The starting design was an antibody Fv directed against a DUF1918 domain-containing protein from Streptomyces. All structures and binding outcomes described here were predicted by computation, and none was measured. Residues are numbered sequentially along each chain, not by an antibody scheme.

Target: MSEYTEGDRVHLRNMAGGVMFNEKGHPITFRVVKVIEWENGSHNFVLHTHDRNAERMYGGSIGFPARTLKRAE

Starting design: VH: EVQLVESGAEVKKPGSSVKVSCKASGYTFNTYAIHWVRQAPGQGLEWMGGIIIFFGVPYYAQKFQGRVTITADESTSTAYMELSSLRSEDTAVYYCARGLPNFSRPLDVWGQGTTVTVSS VL: QSALTQPASVSGSLGQSVTISCTGTSSDIGYLGYVSWYQQHPGKAPNLMIYENNRASGVSNRFSGSKSGNTASLTISGLQAEDEADYYCSSLTEKLERVFGGGTKLTVL

Backbone model:
Amino acid sequence: MSEYTEGDRVHLRNMAGGVMFNEKGHPITFRVVKVIEWENGSHNFVLHTHDRNAERMYGGSIGFPARTLKRAE
Amino acid sequence: EVQLVESGAEVKKPGSSVKVSCKASGYTFNTYAIHWVRQAPGQGLEWMGGIIIFFGVPYYAQKFQGRVTITADESTSTAYMELSSLRSEDTAVYYCARGLPNFSRPLDVWGQGTTVTVSS
Amino acid sequence: QSALTQPASVSGSLGQSVTISCTGTSSDIGYLGYVSWYQQHPGKAPNLMIYENNRASGVSNRFSGSKSGNTASLTISGLQAEDEADYYCSSLTEKLERVFGGGTKLTVL
């Protein structure tokens, strides 16, 4: 069973564990729009956000592993 | 001035491994991804995989899963591709290329290519 | 096997226009689009020319891209001798893998 499901709200976090912020200093919130299951049972999560710059950089075309995500409040 | 400089040509025997390096300069290394694309003699371009540097997350084409390992060292601004269990059909030019982390974005800067020859 | 179909060769005379097609499926070009085009001269690395309908920096306005359904097109107008090269299209599949067309050799007559 995957840690996140479609519709979940998440933040992306860097290798140090800090969440990503937009240019205005607010944490960027993504929504999980697709869950990809691999042959070994692991999952990657495709994200969408209304933040234009973050969507261009990270939206729609990358499957993120759970360790790069944090549940948004 | 953005540049990707790859390591030198390699001659390898079947069954061995090769590790190609790709040193980046002229930009902030961890804000981009590095991709690996190969081209066999007289053939087209074939994507092998890539790595999103900021997160340290590699991605592999299904064809190469289990044989390719892509890594990066932020301290030296260098990406690596290692291909194991080499066969003669792995003889190709191996390019590294830069793109934004969103893989739908194009490969805007390319290395000069590394020729790998696999022969007995 | 390439996932995207391009003609093996096209030709045109100096000063004329040619169009190179790139046909995929609903699982790649038809999935999200995001087609890019690369030019490769013999012995050189590929060069980004076009992303969707946008030219890469320094690319002549003689180059343009378009897309309809599962087919993308690269049009080169005012052909010059230096346009003679191989051209590759590329797209992302719904499994998030990058794929390339088989390449098109452009000959300028």

The Fv sat on the target mainly through two heavy-chain loops. In CDR-H2, heavy F55 nestled among target L12, M20, Y58, F64 and T68. In CDR-H3, heavy L100, P101, N102 and R105 gathered around the end of a target helix bearing R56, M57 and Y58. Light L96 lay against target I36, S61 and I62. Each mutant was made from, and compared with, the best design so far, called the parent.

## Mutant 1: heavy F55K + N102Y + F103W

Heavy F55 occupied its largely hydrophobic patch, heavy N102 hydrogen-bonded to target R56, M57, G59 and S61, and heavy F103 grazed target S61 and I62. Replacing all three was predicted to weaken binding severely, and the parent was kept. No reliable pose emerged. A charge among nonpolar residues and a bulky ring at a close polar contact were both plausible causes.

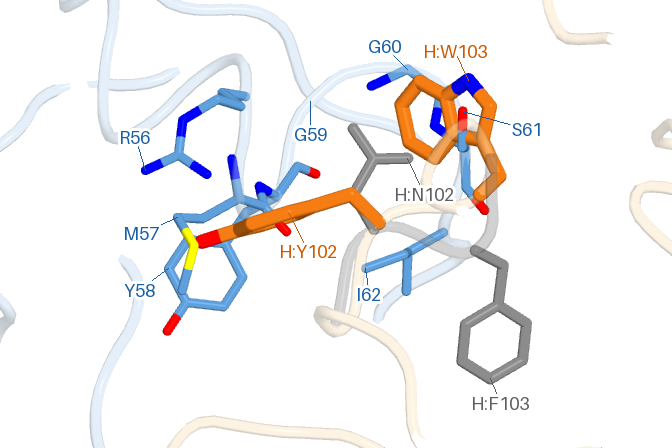
Heavy N102Y + F103W overlaid on the parent's pose, with old side chains in gray, new ones in orange and target R56 to I62 in blue. These views use one predicted model apiece and draw its polar contacts as dashes; a bond that most other predictions lack is treated as absent in the text.

## Mutant 2: heavy P101W + R105E

Heavy P101 rested on target M57 and Y58, while heavy R105 lay against target R56 despite their shared positive charge. The pair was expected to hurt badly and was dropped. With no dependable pose, there was no evidence of a new salt bridge. Tryptophan may have disturbed a loop shaped by the compact, rigid proline.

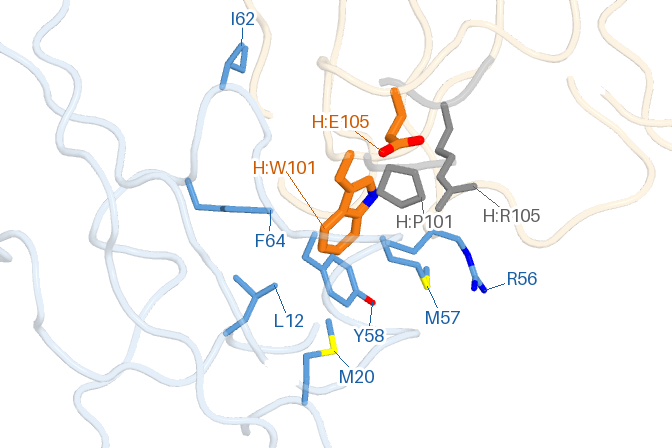
Heavy P101W + R105E with target residues including R56, M57 and Y58.

## Mutant 3: heavy T31N + F55M

Heavy T31 only brushed target M57, whereas heavy F55 was well embedded in the hydrophobic patch. These substitutions were predicted to be tolerated, without real gain, so the parent stood. Heavy N31 remained peripheral, and heavy M55 kept target L12, F64 and T68 but lost M20 and Y58. Neighbouring heavy F54 picked up target L12, Y58 and a backbone hydrogen bond to M15, while some contacts elsewhere lapsed. A flexible hydrophobe, aided by its neighbour, could apparently stand in for the ring.

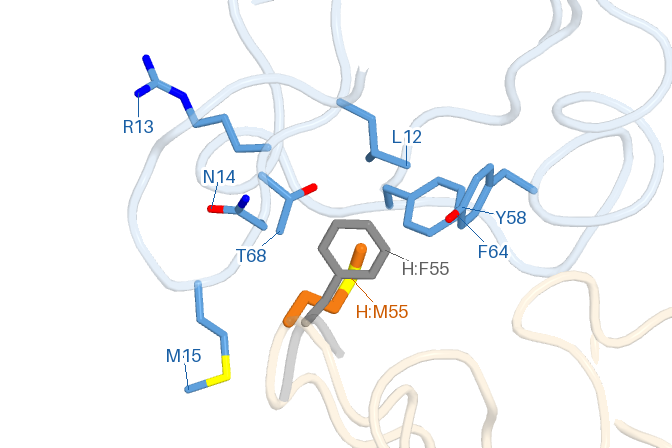
Heavy F55M among target residues including L12, Y58, F64 and T68.

## Mutant 4: heavy P101E + R105N

Polar residues replaced heavy P101, on target M57 and Y58, and heavy R105, on target R56. Affinity was expected to fall sharply, and neither substitution was retained. The complex could not be modelled with confidence. Removing the like-charge pairing had now twice accompanied a poor result, but always together with loss of the proline, so the two effects could not be separated.

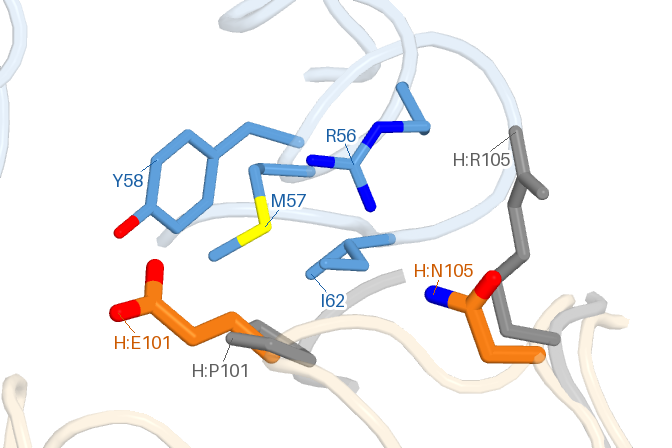
Heavy P101E + R105N overlaid on the parent's pose near target R56, M57, Y58 and I62.

## Mutant 5: heavy L100G + N102E

Heavy L100 covered target M57, and heavy N102 bonded to the surrounding target backbone. This combination was predicted to be highly damaging and was set aside. It gave no trustworthy pose. Glycine offers no side chain for packing, and glutamate cannot donate hydrogen bonds as asparagine does, so it would probably suit the exposed carbonyls of a helix end poorly.

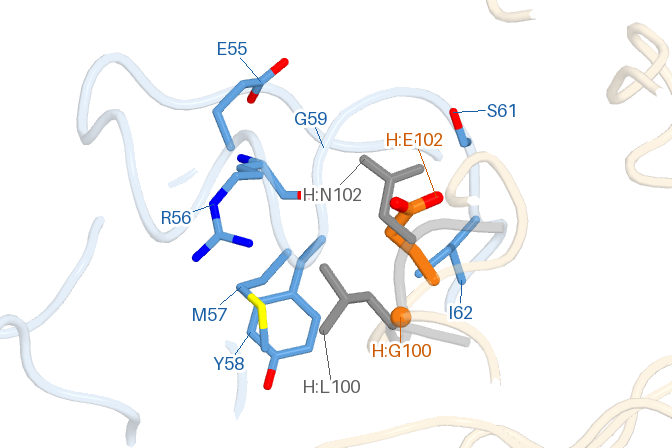
Heavy L100G + N102E overlaid on the parent's pose near target E55 to G59.

## Mutant 6: heavy F54I

The ring of heavy F54 leaned on N14, in a target loop. Isoleucine was predicted to strengthen binding, and this mutant became the parent. Heavy I54 formed a backbone-to-backbone hydrogen bond with target M15. As the only substitution, it could take the credit: the smaller, still hydrophobic side chain probably let the two main chains settle together.

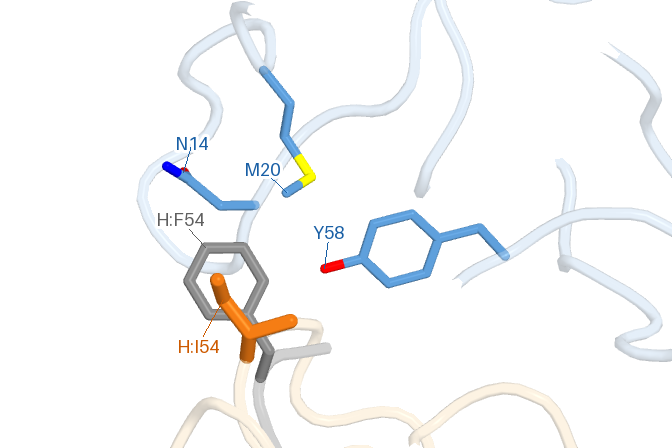
Heavy F54I beside target N14, M20 and Y58.

## Mutant 7: heavy F55N + P101K + N102Y

Heavy F55 now touched target R13 and N14 as well as the hydrophobic patch, while heavy P101 and N102 held the helix end around target M57. The triple substitution was expected to reduce affinity greatly, leaving the parent in place. No convincing pose was found, perhaps because both heavy-chain loops had lost central contacts at once.

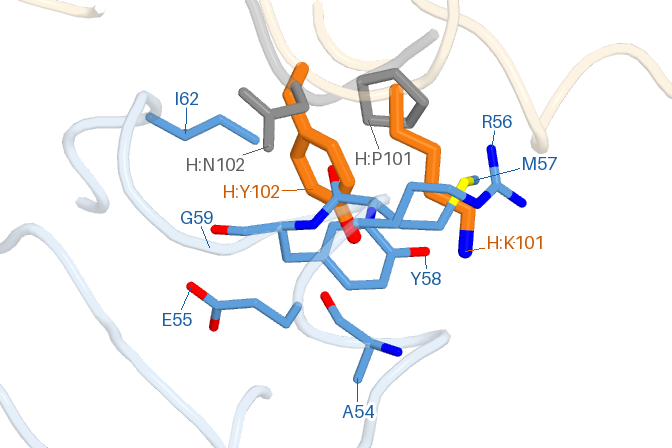
Heavy P101K + N102Y overlaid on the parent's pose near target A54 to G59.

## Mutant 8: heavy I54F + light Y34T + light E94D

Heavy I54 bonded to the backbone of target M15, light Y34 skimmed target S61, and light E94 made a backbone hydrogen bond to target K34. Predicted binding was much weaker, and the mutant was discarded. Heavy F54 returned to target N14 without the M15 bond, light T34 made no lasting contact, and light D94 preserved the bond to target K34. Heavy N102 regained a bond to target S61. Undoing the previous gain probably contributed, although the light-chain substitutions may have added to the loss.

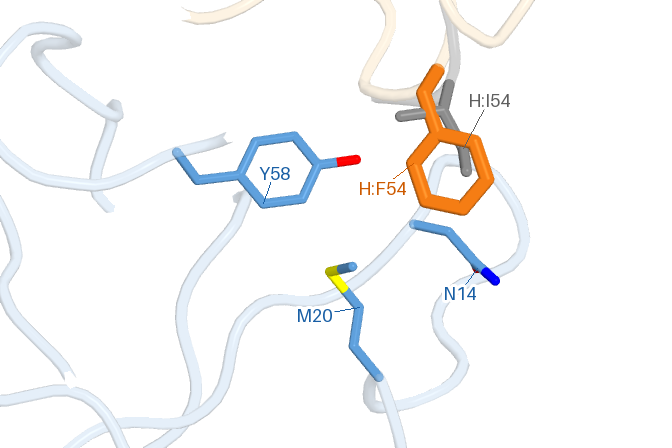
Heavy I54F beside target N14, M20 and Y58.

## Mutant 9: heavy P58A + light T93S + light E94D

Heavy P58 scarcely reached target R67, light T93 had no persistent contact, and light E94 bonded to target K34. Together the substitutions were predicted to be advantageous, and all three were carried forward. None of the new residues touched the target steadily. Elsewhere, heavy I54 gained target M20, heavy Y59 and F103 replaced heavy I52 against target I62, and the charges of heavy R105 and target R56 were no longer close. Light K95 lost target W38. The benefit may have come from a resettling of the loops, which could not be assigned to one substitution.

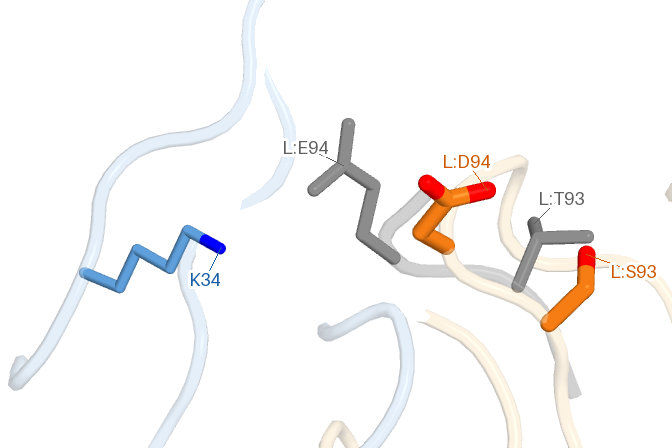
Light T93S + E94D with target K34.

## Mutant 10: heavy I54F + L100D

Heavy I54 engaged target M15 and M20, and heavy L100 lay across target R56 and M57. This pair was expected to hurt considerably and was not adopted. Heavy F54 again touched target N14 instead, and heavy D100 hardly reached the helix, despite the positive charge there. Hydrogen bonds from heavy G56 to target R67 and from heavy N102 to target R56 also disappeared. Both loops seemed to have loosened.

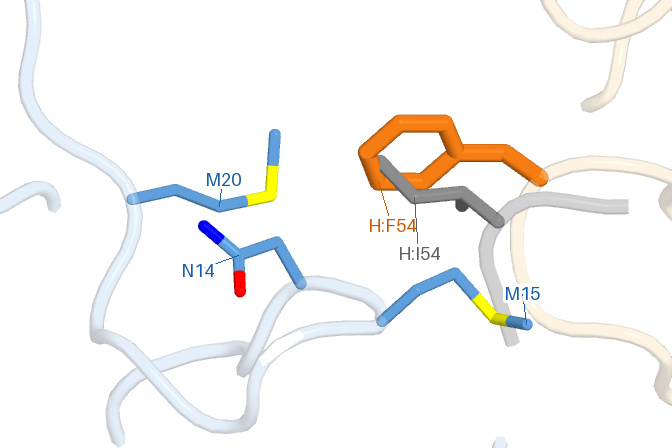
Heavy I54F with target N14, M15 and M20.

## Mutant 11: heavy I54S + Y59I + S104T

Alongside heavy I54 on target M15 and M20, heavy Y59 hydrogen-bonded to target N44 and touched I62, while heavy S104 grazed target S61. The substitutions were predicted to be very damaging, so the parent remained. Heavy S54 lost both contacts and merely brushed target M57 and Y58. Heavy I59 met target I62 and F64 without the hydrogen bond, and heavy T104 stayed marginal. The CDR-H2 losses offered the likeliest explanation.

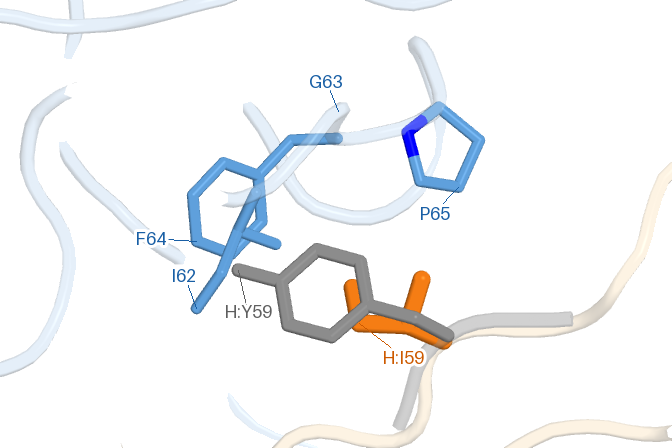
Heavy Y59I near target I62 to P65, with the parent overlaid on the mutant's pose.

## Mutant 12: heavy N102P + heavy F103R + light Y31G

Heavy N102 bonded to the backbone of target E55, R56, M57 and G59, heavy F103 contacted target S61 and I62, and light Y31 bonded to target K34. A large reduction in affinity was expected, and the mutant went no further. Heavy P102 touched target M57 and I62 but made no hydrogen bonds, heavy R103 held target S61 through backbone bonds but left I62, and light G31 lost contact. Scattered new contacts apparently could not make up for the network at the helix end, where proline has no hydrogen to donate.

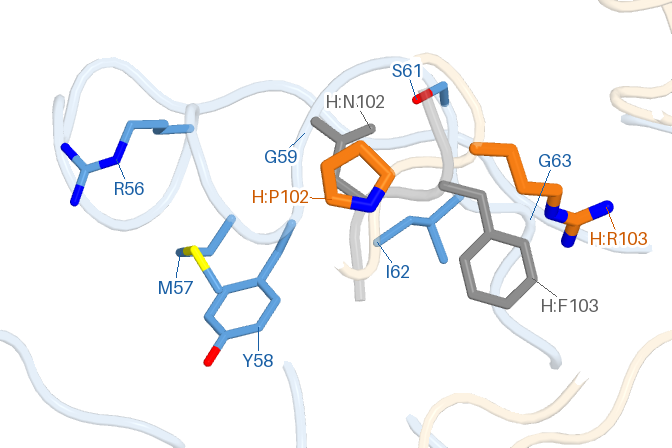
Heavy N102P + F103R with target residues including M57, G59, S61 and I62.

## Mutant 13: heavy F55M + N102Y

Heavy F55 filled the patch around target L12 and F64, and heavy N102 capped the target helix. Changing both was predicted to weaken binding drastically, and the parent was retained. No pose was reliable. Because methionine had been tolerated in mutant 3, albeit in another background, suspicion fell on the tyrosine, probably too long to reproduce the asparagine's bonds.

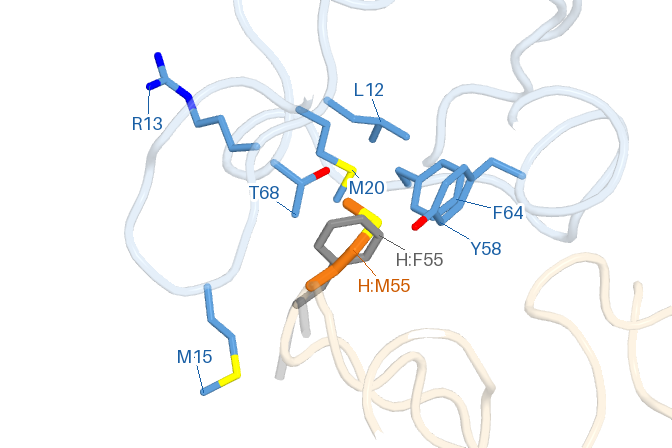
Heavy F55M among target residues including L12, M20, Y58 and F64.

## Mutant 14: heavy I53P + S104T

Both residues lay at the margin, heavy I53 just reaching target M15 and heavy S104 target S61. Their replacement was expected to enhance affinity, and the mutant became the parent. Heavy P53 still only brushed target M15, and heavy T104 skimmed target G60 and S61. These contacts did not explain the gain, though either residue may have stiffened its loop.

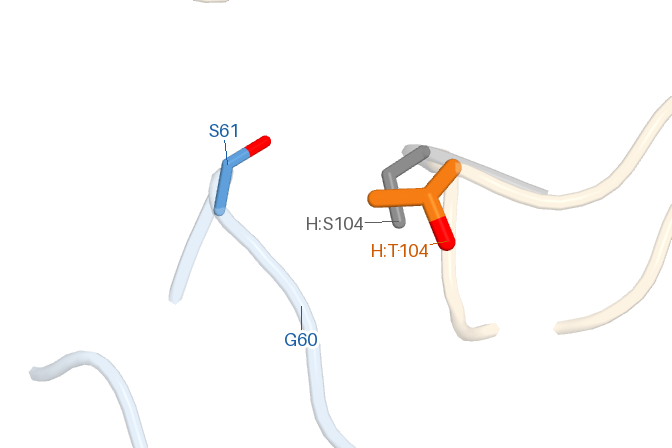
Heavy S104T beside target G60 and S61.

## Mutant 15: heavy L100D + F103Y

Heavy L100 rested on target R56 and M57, and heavy F103 on target I62. The pair was predicted to be severely damaging and was not kept. No dependable pose was obtained. As in mutant 10, aspartate probably made a poor partner for target M57, but it was never tested alone, and the added tyrosine hydroxyl may also have mattered.

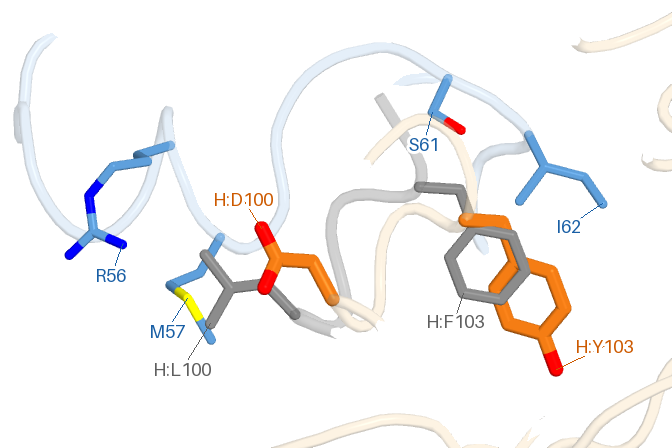
Heavy L100D + F103Y with target R56, M57, S61 and I62.

## The resulting design and the target's preferences

Mutant 14 was the best design overall and was predicted to bind far better than the start. It carried heavy I53P + F54I + P58A + S104T and light T93S + E94D.

Final design: VH: EVQLVESGAEVKKPGSSVKVSCKASGYTFNTYAIHWVRQAPGQGLEWMGGIIPIFGVAYYAQKFQGRVTITADESTSTAYMELSSLRSEDTAVYYCARGLPNFTRPLDVWGQGTTVTVSS VL: QSALTQPASVSGSLGQSVTISCTGTSSDIGYLGYVSWYQQHPGKAPNLMIYENNRASGVSNRFSGSKSGNTASLTISGLQAEDEADYYCSSLSDKLERVFGGGTKLTVL

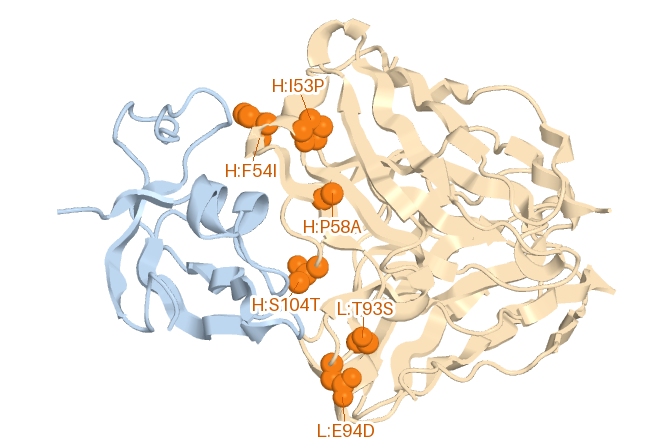
The final complex, with the target in pale blue, the binder in pale orange and side chains that differ from the start as orange spheres.

The predictions favored two anchors. In CDR-H2, heavy 55 suited a large hydrophobe, phenylalanine or methionine, against target L12 and F64. Heavy 54 did best as isoleucine, touching target M20 and pairing with the M15 backbone. In CDR-H3, heavy N102 supplied a short amide for the backbone at the target helix end, with nonpolar heavy L100 and P101 over target M57. Heavy Y59, heavy F103 and light L96 added aromatic and aliphatic cover for target I62.

The predictions disfavored mutants with charged or polar residues at heavy 54, 55, 100 or 101, extra bulk at heavy 101, or any tested replacement of heavy N102, F103 or R105, although all this evidence came from combined substitutions. They favored preserving the anchors and making modest substitutions beside them.